# Minibinder replacements against 5-formyltetrahydrofolate cyclo-ligase

The target was 5-formyltetrahydrofolate cyclo-ligase from Halioglobus.

Target sequence: MSSIASTKTALRQDLRAARRQLPDAARAEATQQLALHITRLPGWQSFQGIALYLATDGEIDTSAISELVLAAGKRLYLPVVAEGGTLEFARWGGTTKGTQLNRYGIREPDTHSPRIATEALDCICLPLVGWSTDGSRLGMGGGYYDRTLANATGPIKTGLGFELQRQETLPRESWDVRLDFVATETNLYSCKEQ

Starting binder: MKEFFTEEQKNKLYDLMEEIVEEEAEESGEDERMLWAAVDYVFDNAEELAGLSDEELEKRFKGMPYVLFFLRKIREKINQ

Backbone model:
């Protein structure tokens, strides 16, 4: 295991433990505040298609975002695992109707739900374990979003997380997808290149 | 937190699952985030799952092998 990989593993464990310990009340407030901050994305009012995900593993809850997107008449998409360790994005109506549990127990739209080309999305929200304002993101290591977004230039890439997941710097590989923004329960951060 | 586990029990089980998830991801090539979603499913449904027989579990979770995998791992750790 490389020195970078060992550092990422230890950091993931620390940050995931820290977010897991947040009190339920703080998590509930963060859910609402996250949704408020994401509406500050440039062009939000004109967005029509937004990819989200269902929170797991102590991640900041995305449900208030999904409610807000659907209430505004925008289209919401969820990731579905595809061949080659990539994701495709399938339309979701916000309920269990037309959905199934995948092999991991994650709810996803079924095979009848319309798919969208990644480049046609206005915004893609990404899960993360750590983030930096330079656009670096620490994920869980599977690389699904990195592979899916390697050649995507259209959608705004927005990381979602807690403020406590912020790092001054993160180890970054050349193939890691860079974030355009990070939204937290505290703020919306515009990421800048180094 | 679910009523079935105390907060202290859940935190201990999370710590024990770290090595299991890491090992399974390495051996199987599965994505760690997805494996953790299966762990969360077990925690979120622990009381219901504890009431099911092995036969009922196999039938209900046909096609969801990681739900069964982590349920069994968690049971092993509880019984130690």
């Amino acid at each position: 295991m490389s020195s970078i990989a060992s550092t990422k593993t230890a950091l993931r464990q620390d940050l995931r433990a820290a977010r897991r310990q947040l009190p339920d009340a703080a998590r509930a407030e963060a859910t609402q505040q996250l949704a408020l901050h994401i509406t500050r994305l440039p062009g939000w009012q004109s967005f029509q298609g937004i990819a989200l995900y269902l929170a797991t593993d102590g991640e900041i809850d995305t449900s208030a975002i999904s409610e807000l997107v659907l209430a505004a008449g925008k289209r919401l998409y969820l990731p579905v695992v595809a061949e080659g360790g990539t994701l495709e994005f399938a339309r979701w109506g916000g309920t269990t109707k037309g959905t199934q549990l995948n092999r991991y127990g994650i709810r996803e739209p079924d095979t009848h739900s319309p798919r969208i080309a990644t480049e046609a999305l206005d915004c893609i929200c990404l899960p993360l374990v750590g983030w930096s304002t330079d656009g670096s993101r620490l994920g869980m290591g599977g690389g699904y979003y990195d592979r899916t977004l390697a050649n995507a230039t259209g959608p705004i890439k927005t990381g979602l997380g807690f403020e406590l997941q912020r790092q001054e710097t993160l180890p970054r590989e050349s193939w890691d997808v860079r974030l355009d923004f990070v939204a937290t329960e505290t703020n919306l951060y515009s990421c800048k290149e180094q | 937190m679910k009523e079935f586990f105390t907060e202290e029990q859940k935190n201990k089980l999370y710590d024990l699952m770290e090595e299991i998830v890491e090992e399974e991801a390495e051996e199987s090539g599965e994505d760690e985030r997805m494996l953790w979603a299966a762990v969360d499913y077990v925690f979120d449904n622990a009381e219901e799952l504890a009431g099911l027989s092995d036969e009922e579990l196999e039938k209900r979770f046909k096609g969801m092998p990681y739900v069964l995998f982590f349920l069994r791992k968690i049971r092993e750790k509880i019984n130690q």

All structures and binding effects described here were predicted by computation, and none was measured.

## The scaffold and the start of helix 2

Trial 1 made S28T+F61L, at binder positions without steady target contact. The pair pushed predicted binding upward and entered the parent sequence. Neither new residue engaged the target, but binder Y66 gained a backbone hydrogen bond with target R103, and binder M64 shifted from target R103 to G105, suggesting an indirect effect.

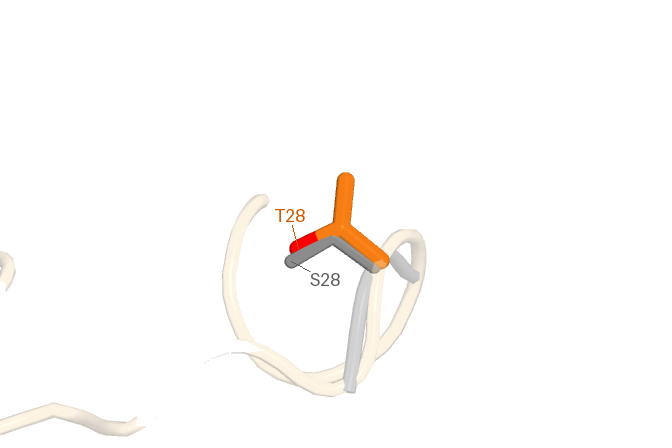
S28T, old side chain gray and new orange, with no target residue (blue in close-ups) near enough to draw. Throughout, dashed lines are the polar contacts of just the one model drawn; the description keeps to bonds found in a majority of the models.

Trial 2 made E32D+R72K; only E32 had a steady contact, with target M140. The variant's predicted binding paralleled the parent sequence, which was retained. D32 kept that contact and hydrogen-bonded to the backbone of target G141 and G142, without evident benefit.

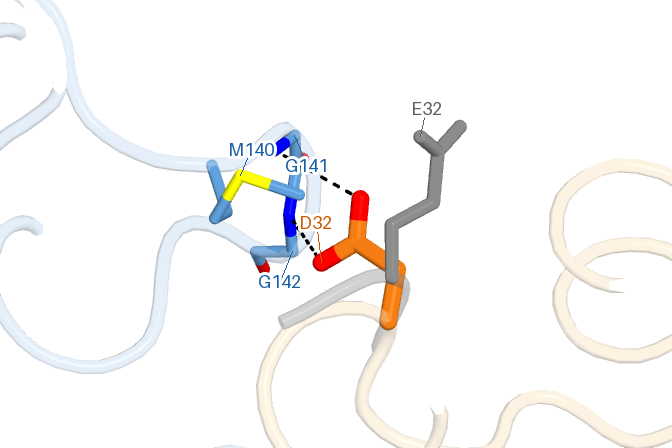
E32D with target M140, G141 and G142.

Trial 3 made M34I, where methionine had rested against target Y104 and I106. With this replacement, the complex was predicted to be far less stable. No reliable pose emerged; possibly isoleucine's branching next to the backbone suited neither the helix nor this surface.

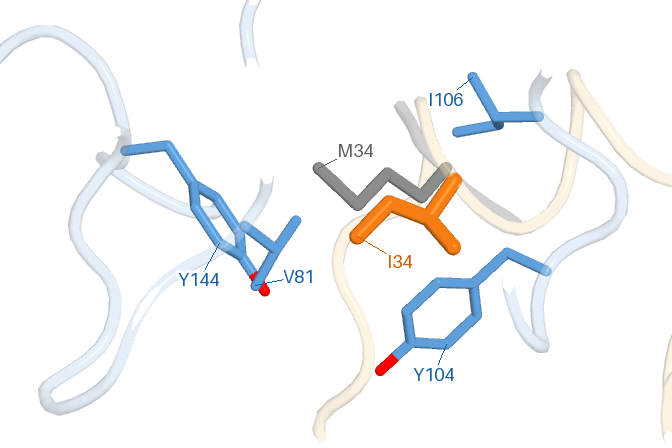
M34I with target V81, Y104, I106 and Y144.

Trial 4 made R33K. The arginine had formed a salt bridge with target E59, hydrogen-bonded to the L54 backbone and touched T56, P127 and M140. The replacement drove predicted binding sharply downward. Lysine kept the salt bridge and bonded to target T56, but the L54 bond disappeared, as did binder D40's bond to T56. Charge alone apparently could not substitute for arginine's reach and multiple hydrogen-bond donors.

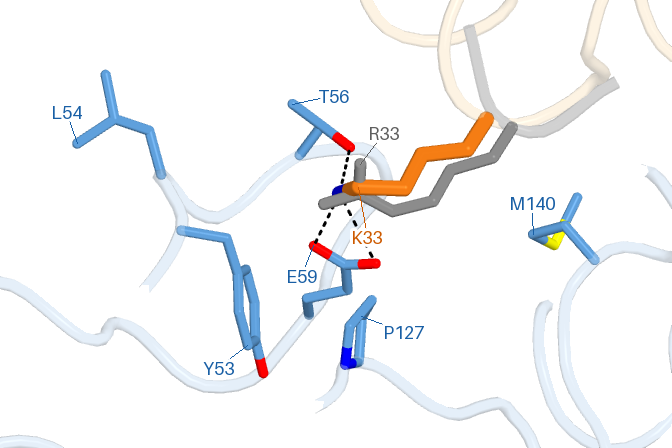
R33K with target L54, T56, E59, P127 and M140.

Trial 5 made E18Y+M34Y. E18 had paired with target R16, and M34 had touched target Y104 and I106. Predicted binding roughly matched the parent sequence, which stayed. Y18 traded the salt bridge for contact with target Q13, while Y34 added target V81 and Y144. Position 34 seemed to have room for a ring, although opposing effects may have cancelled.

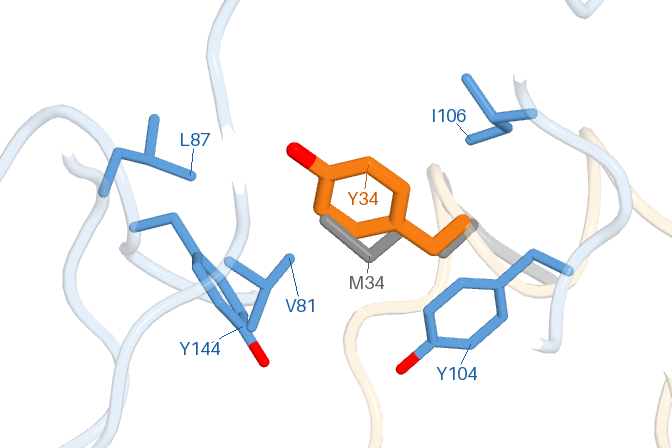
M34Y with target V81, Y104, I106 and Y144.

Trial 6 made R33P+M34R, changing the partners of target E59 and Y104, respectively. The modelled complex became far less stable, and the binder could not be placed reliably. Proline may have disturbed the helix while removing arginine's bonds, and R34 would have brought charge to a largely hydrophobic patch.

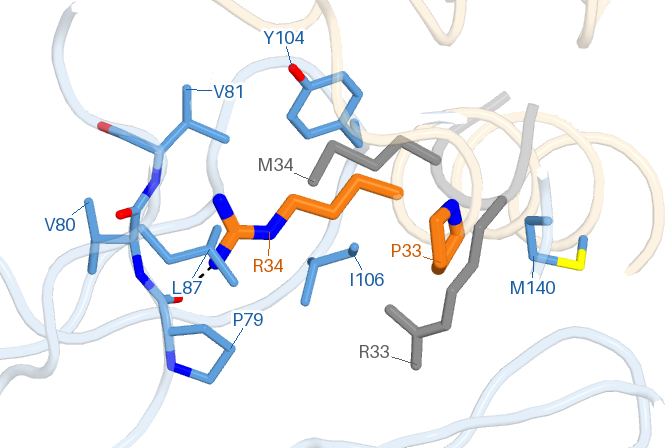
R33P+M34R with target V81, Y104, I106 and M140.

## Contacts along and beside helix 2

Trial 7 made E30R+M34L+M64I. E30 had bonded to target R103 and Y104, M34 had touched target Y104 and I106, and M64 had lain against target L101 and G105. Together they moved predicted binding downward. R30 kept the Y104 bond but faced the like-charged R103, L34 lost I106, and I64 added R103. Repulsion and reduced packing were both plausible causes.

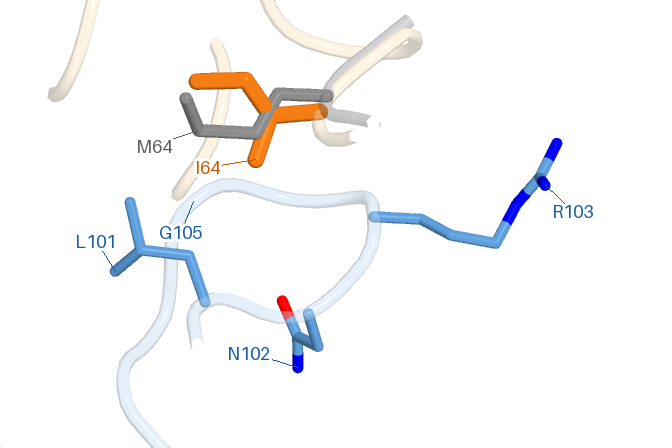
M64I with target L101, N102, R103 and G105.

Trial 8 made Y14W+A37M+P65K. Y14 had touched target R20, A37 target T56 and I106, and P65 target R103. In the prediction, the variant greatly underperformed the parent sequence. W14 kept its contact, K65 formed a backbone bond with R103, and M37 reached target L54. Binder M34 lost I106, perhaps crowded out by the larger residue at 37.

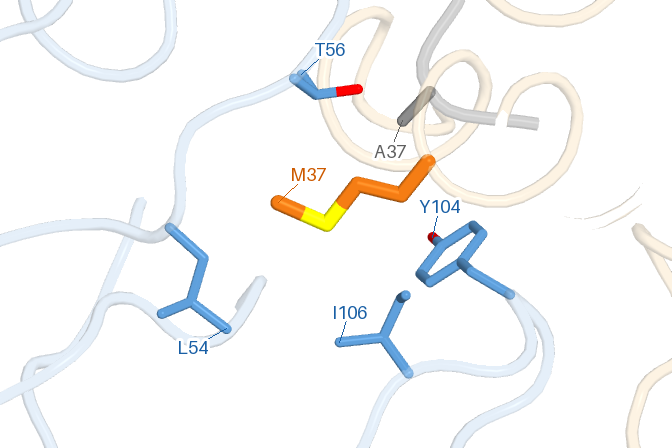
A37M with target L54, T56, Y104 and I106.

Trial 9 made E32R+R33E+P65L, at residues that had engaged target M140, the E59 region and R103, respectively. The resulting complex was expected to be much less stable. R32 lost steady contact, E33 retained only M140, and L65 bonded to the R103 backbone. Reversing the charge that faced target E59 was the likeliest cause, though it was not isolated.

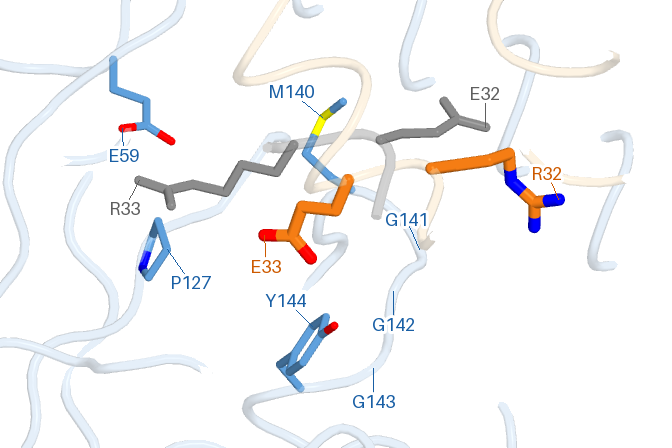
E32R+R33E with target E59, P127, M140 and G142.

Trial 10 made E18D+D44N+L71A. Only E18 had a steady partner, target R16. The combination raised predicted binding and was carried into the parent sequence. D18 preserved the salt bridge, N44 and A71 made no steady contact, and binder V67 newly touched target Y104. The contacts did not reveal which replacement helped.

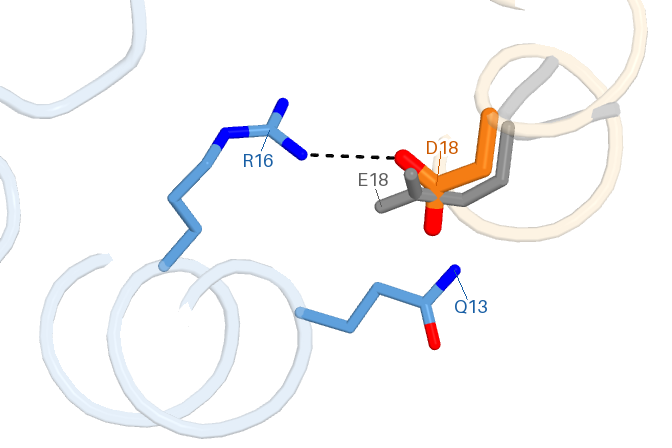
E18D with target Q13 and R16.

## The loop before helix 2

Trial 11 made D31R. The aspartate had hydrogen-bonded to the backbone of target G142 and touched Y144. Predicted binding fell far below that of the parent sequence. R31 kept Y144 but lost the bond, and binder M34 lost target V81 and Y144, despite new bonds elsewhere. The target's glycine-rich loop probably preferred a short acidic partner.

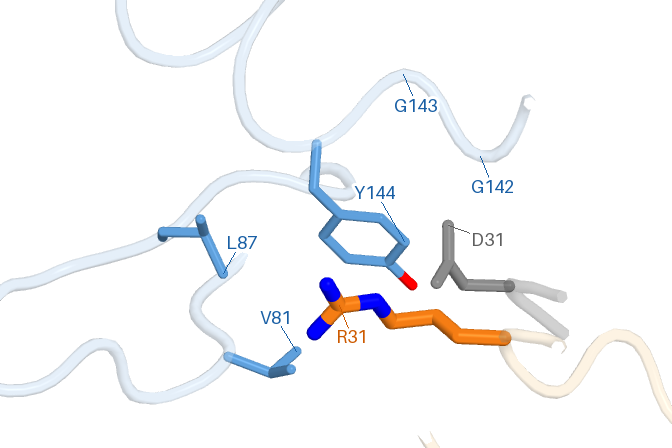
D31R with target V81, G142, G143 and Y144.

Trial 12 made D31V+W36K+G63A. D31 had engaged target G142 and Y144, W36 had lain against target R16 and D57, and G63 had grazed target N102 and R103. With these replacements, computed stability dropped steeply. No dependable pose remained to explain why, although losing both the carboxylate and the broad aromatic ring could have contributed.

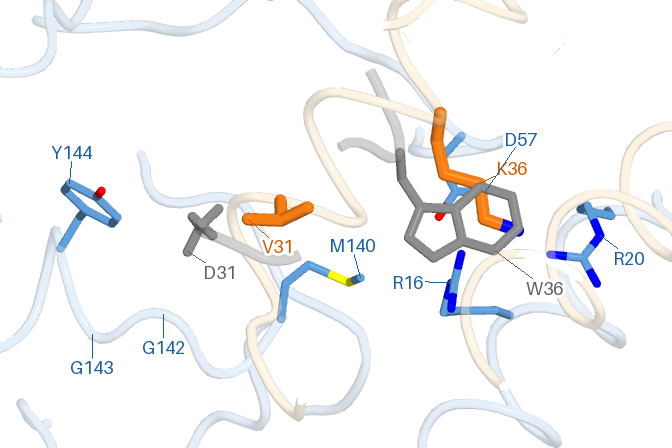
D31V+W36K with target R16, D57, G142 and Y144.

Trial 13 made D31N, again changing the partner of target G142 and Y144. This pushed predicted binding downward. N31 touched Y144 without bonding to G142, and binder M34 lost Y144. Because asparagine is about the size of aspartate, the result suggested that the negative charge mattered.

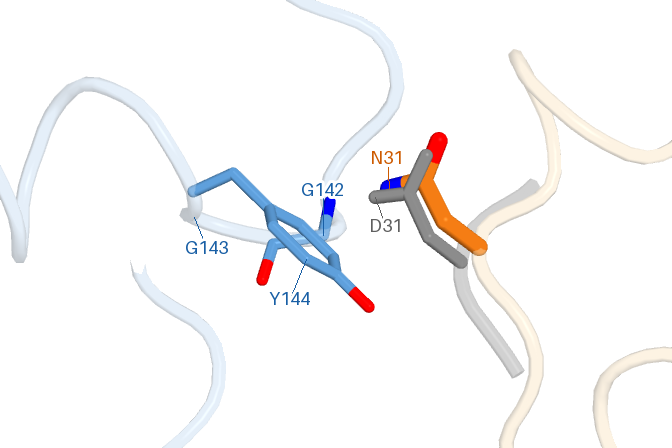
D31N with target G142, G143 and Y144.

## The flanking helices and the target's R103 loop

Trial 14 made Y14W alone, where tyrosine had leaned on target R20. The variant's predicted binding was level with the parent sequence, so Y14 stayed. Tryptophan made the same contact, suggesting that either ring served and that trial 8's loss involved its other replacements.

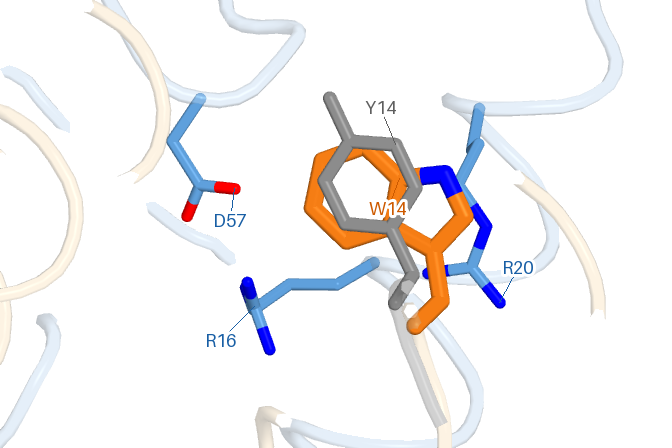
Y14W with target R16, R20 and D57.

Trial 15 made P65S, where proline had touched target R103. With serine, the complex was predicted to be more stable, and this became the parent sequence. Binder S65 and V67 both gained backbone hydrogen bonds with R103, although binder E30 and M34 lost some packing. Restoring the backbone NH that proline lacks probably helped. K65 and L65 had made the same bond, but their accompanying replacements may have masked any benefit.

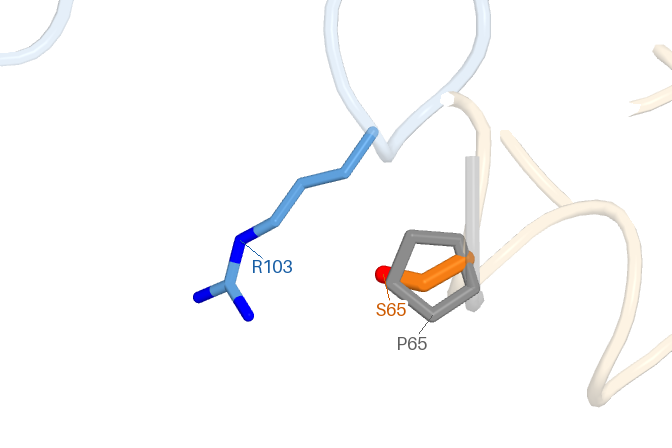
P65S with target R103.

Trial 16 made E30G+A37P+G63P. E30 had bonded to target R103 and Y104, A37 had touched target T56 and I106, and G63 had brushed target L101 through R103. The set sent predicted binding sharply downward. G30 lost contact, P37 and P63 largely kept their neighbors, and binder V67 lost its R103 bond. Missing bonds and a proline within helix 2 were likely contributors.

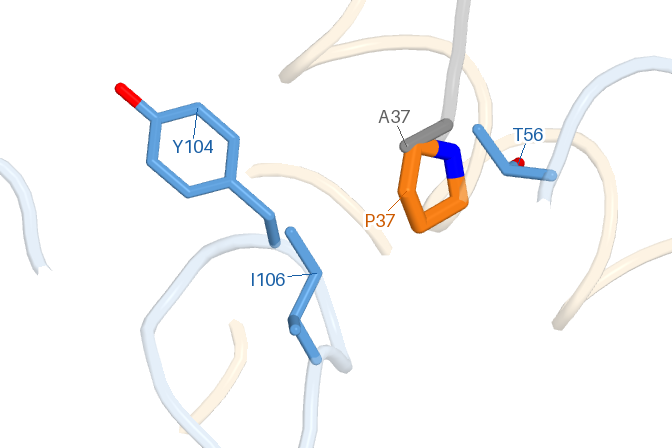
A37P with target T56, Y104 and I106.

Trial 17 made E30K+D31R+Y66M. E30 and Y66 had both engaged target R103 and Y104, while D31 by then touched only target Y144. The variant was predicted to underperform the parent sequence. R31 and M66 preserved their contacts, but K30 placed positive charge beside R103, and binder A38 and S65 lost their backbone bonds to that loop. Repulsion may have contributed, as may D31R, which had been unfavorable alone.

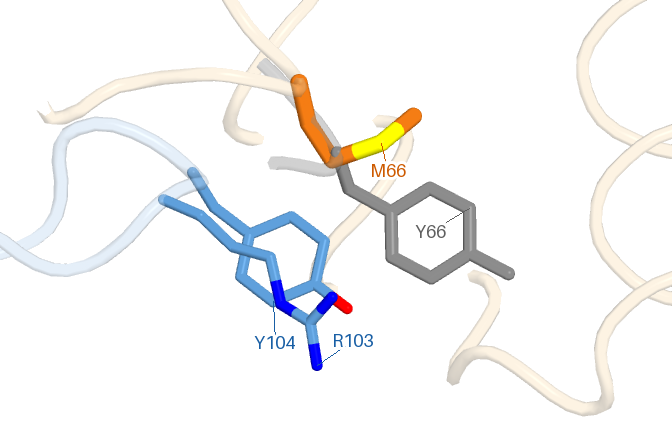
Y66M with target R103 and Y104.

## The whole interface

The best design carried E18D+S28T+D44N+F61L+P65S+L71A and was predicted to bind far better than the starting binder, with a confidently modelled interface.

Final binder: MKEFFTEEQKNKLYDLMDEIVEEEAEETGEDERMLWAAVDYVFNNAEELAGLSDEELEKRLKGMSYVLFFARKIREKINQ

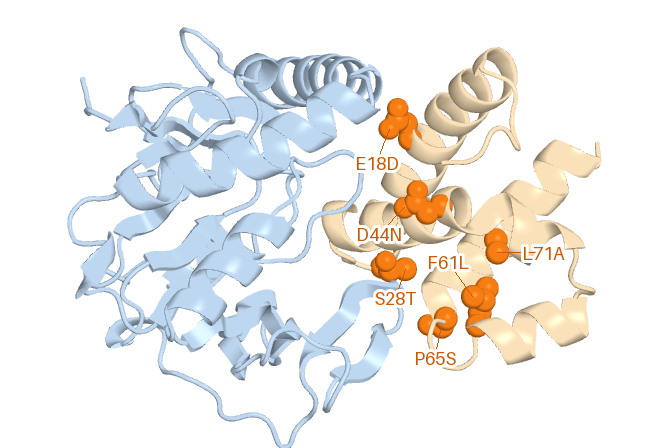
The final complex, target pale blue and binder pale orange, with side chains that differ from the start as orange spheres.

The predictions favored a binder anchored by arginine at 33, reaching target E59 and the L54 backbone. They preferred aspartate at 31 beside the target's glycine-rich loop and, on less direct evidence, glutamate at 30 opposite target R103. Position 34 suited methionine, or possibly tyrosine, against target Y104. Serine at 65 let the start of helix 4 pair its backbone with target R103.

The favored design also kept an aromatic ring at 14, an acid at 18, tryptophan at 36 and a small alanine at 37, though the last three were never varied alone. The predictions argued against lysine at 33, isoleucine at 34, and arginine or asparagine at 31. Combined replacements further suggested avoiding positive charge at 30, negative charge at 33, bulk at 37 and proline within helix 2.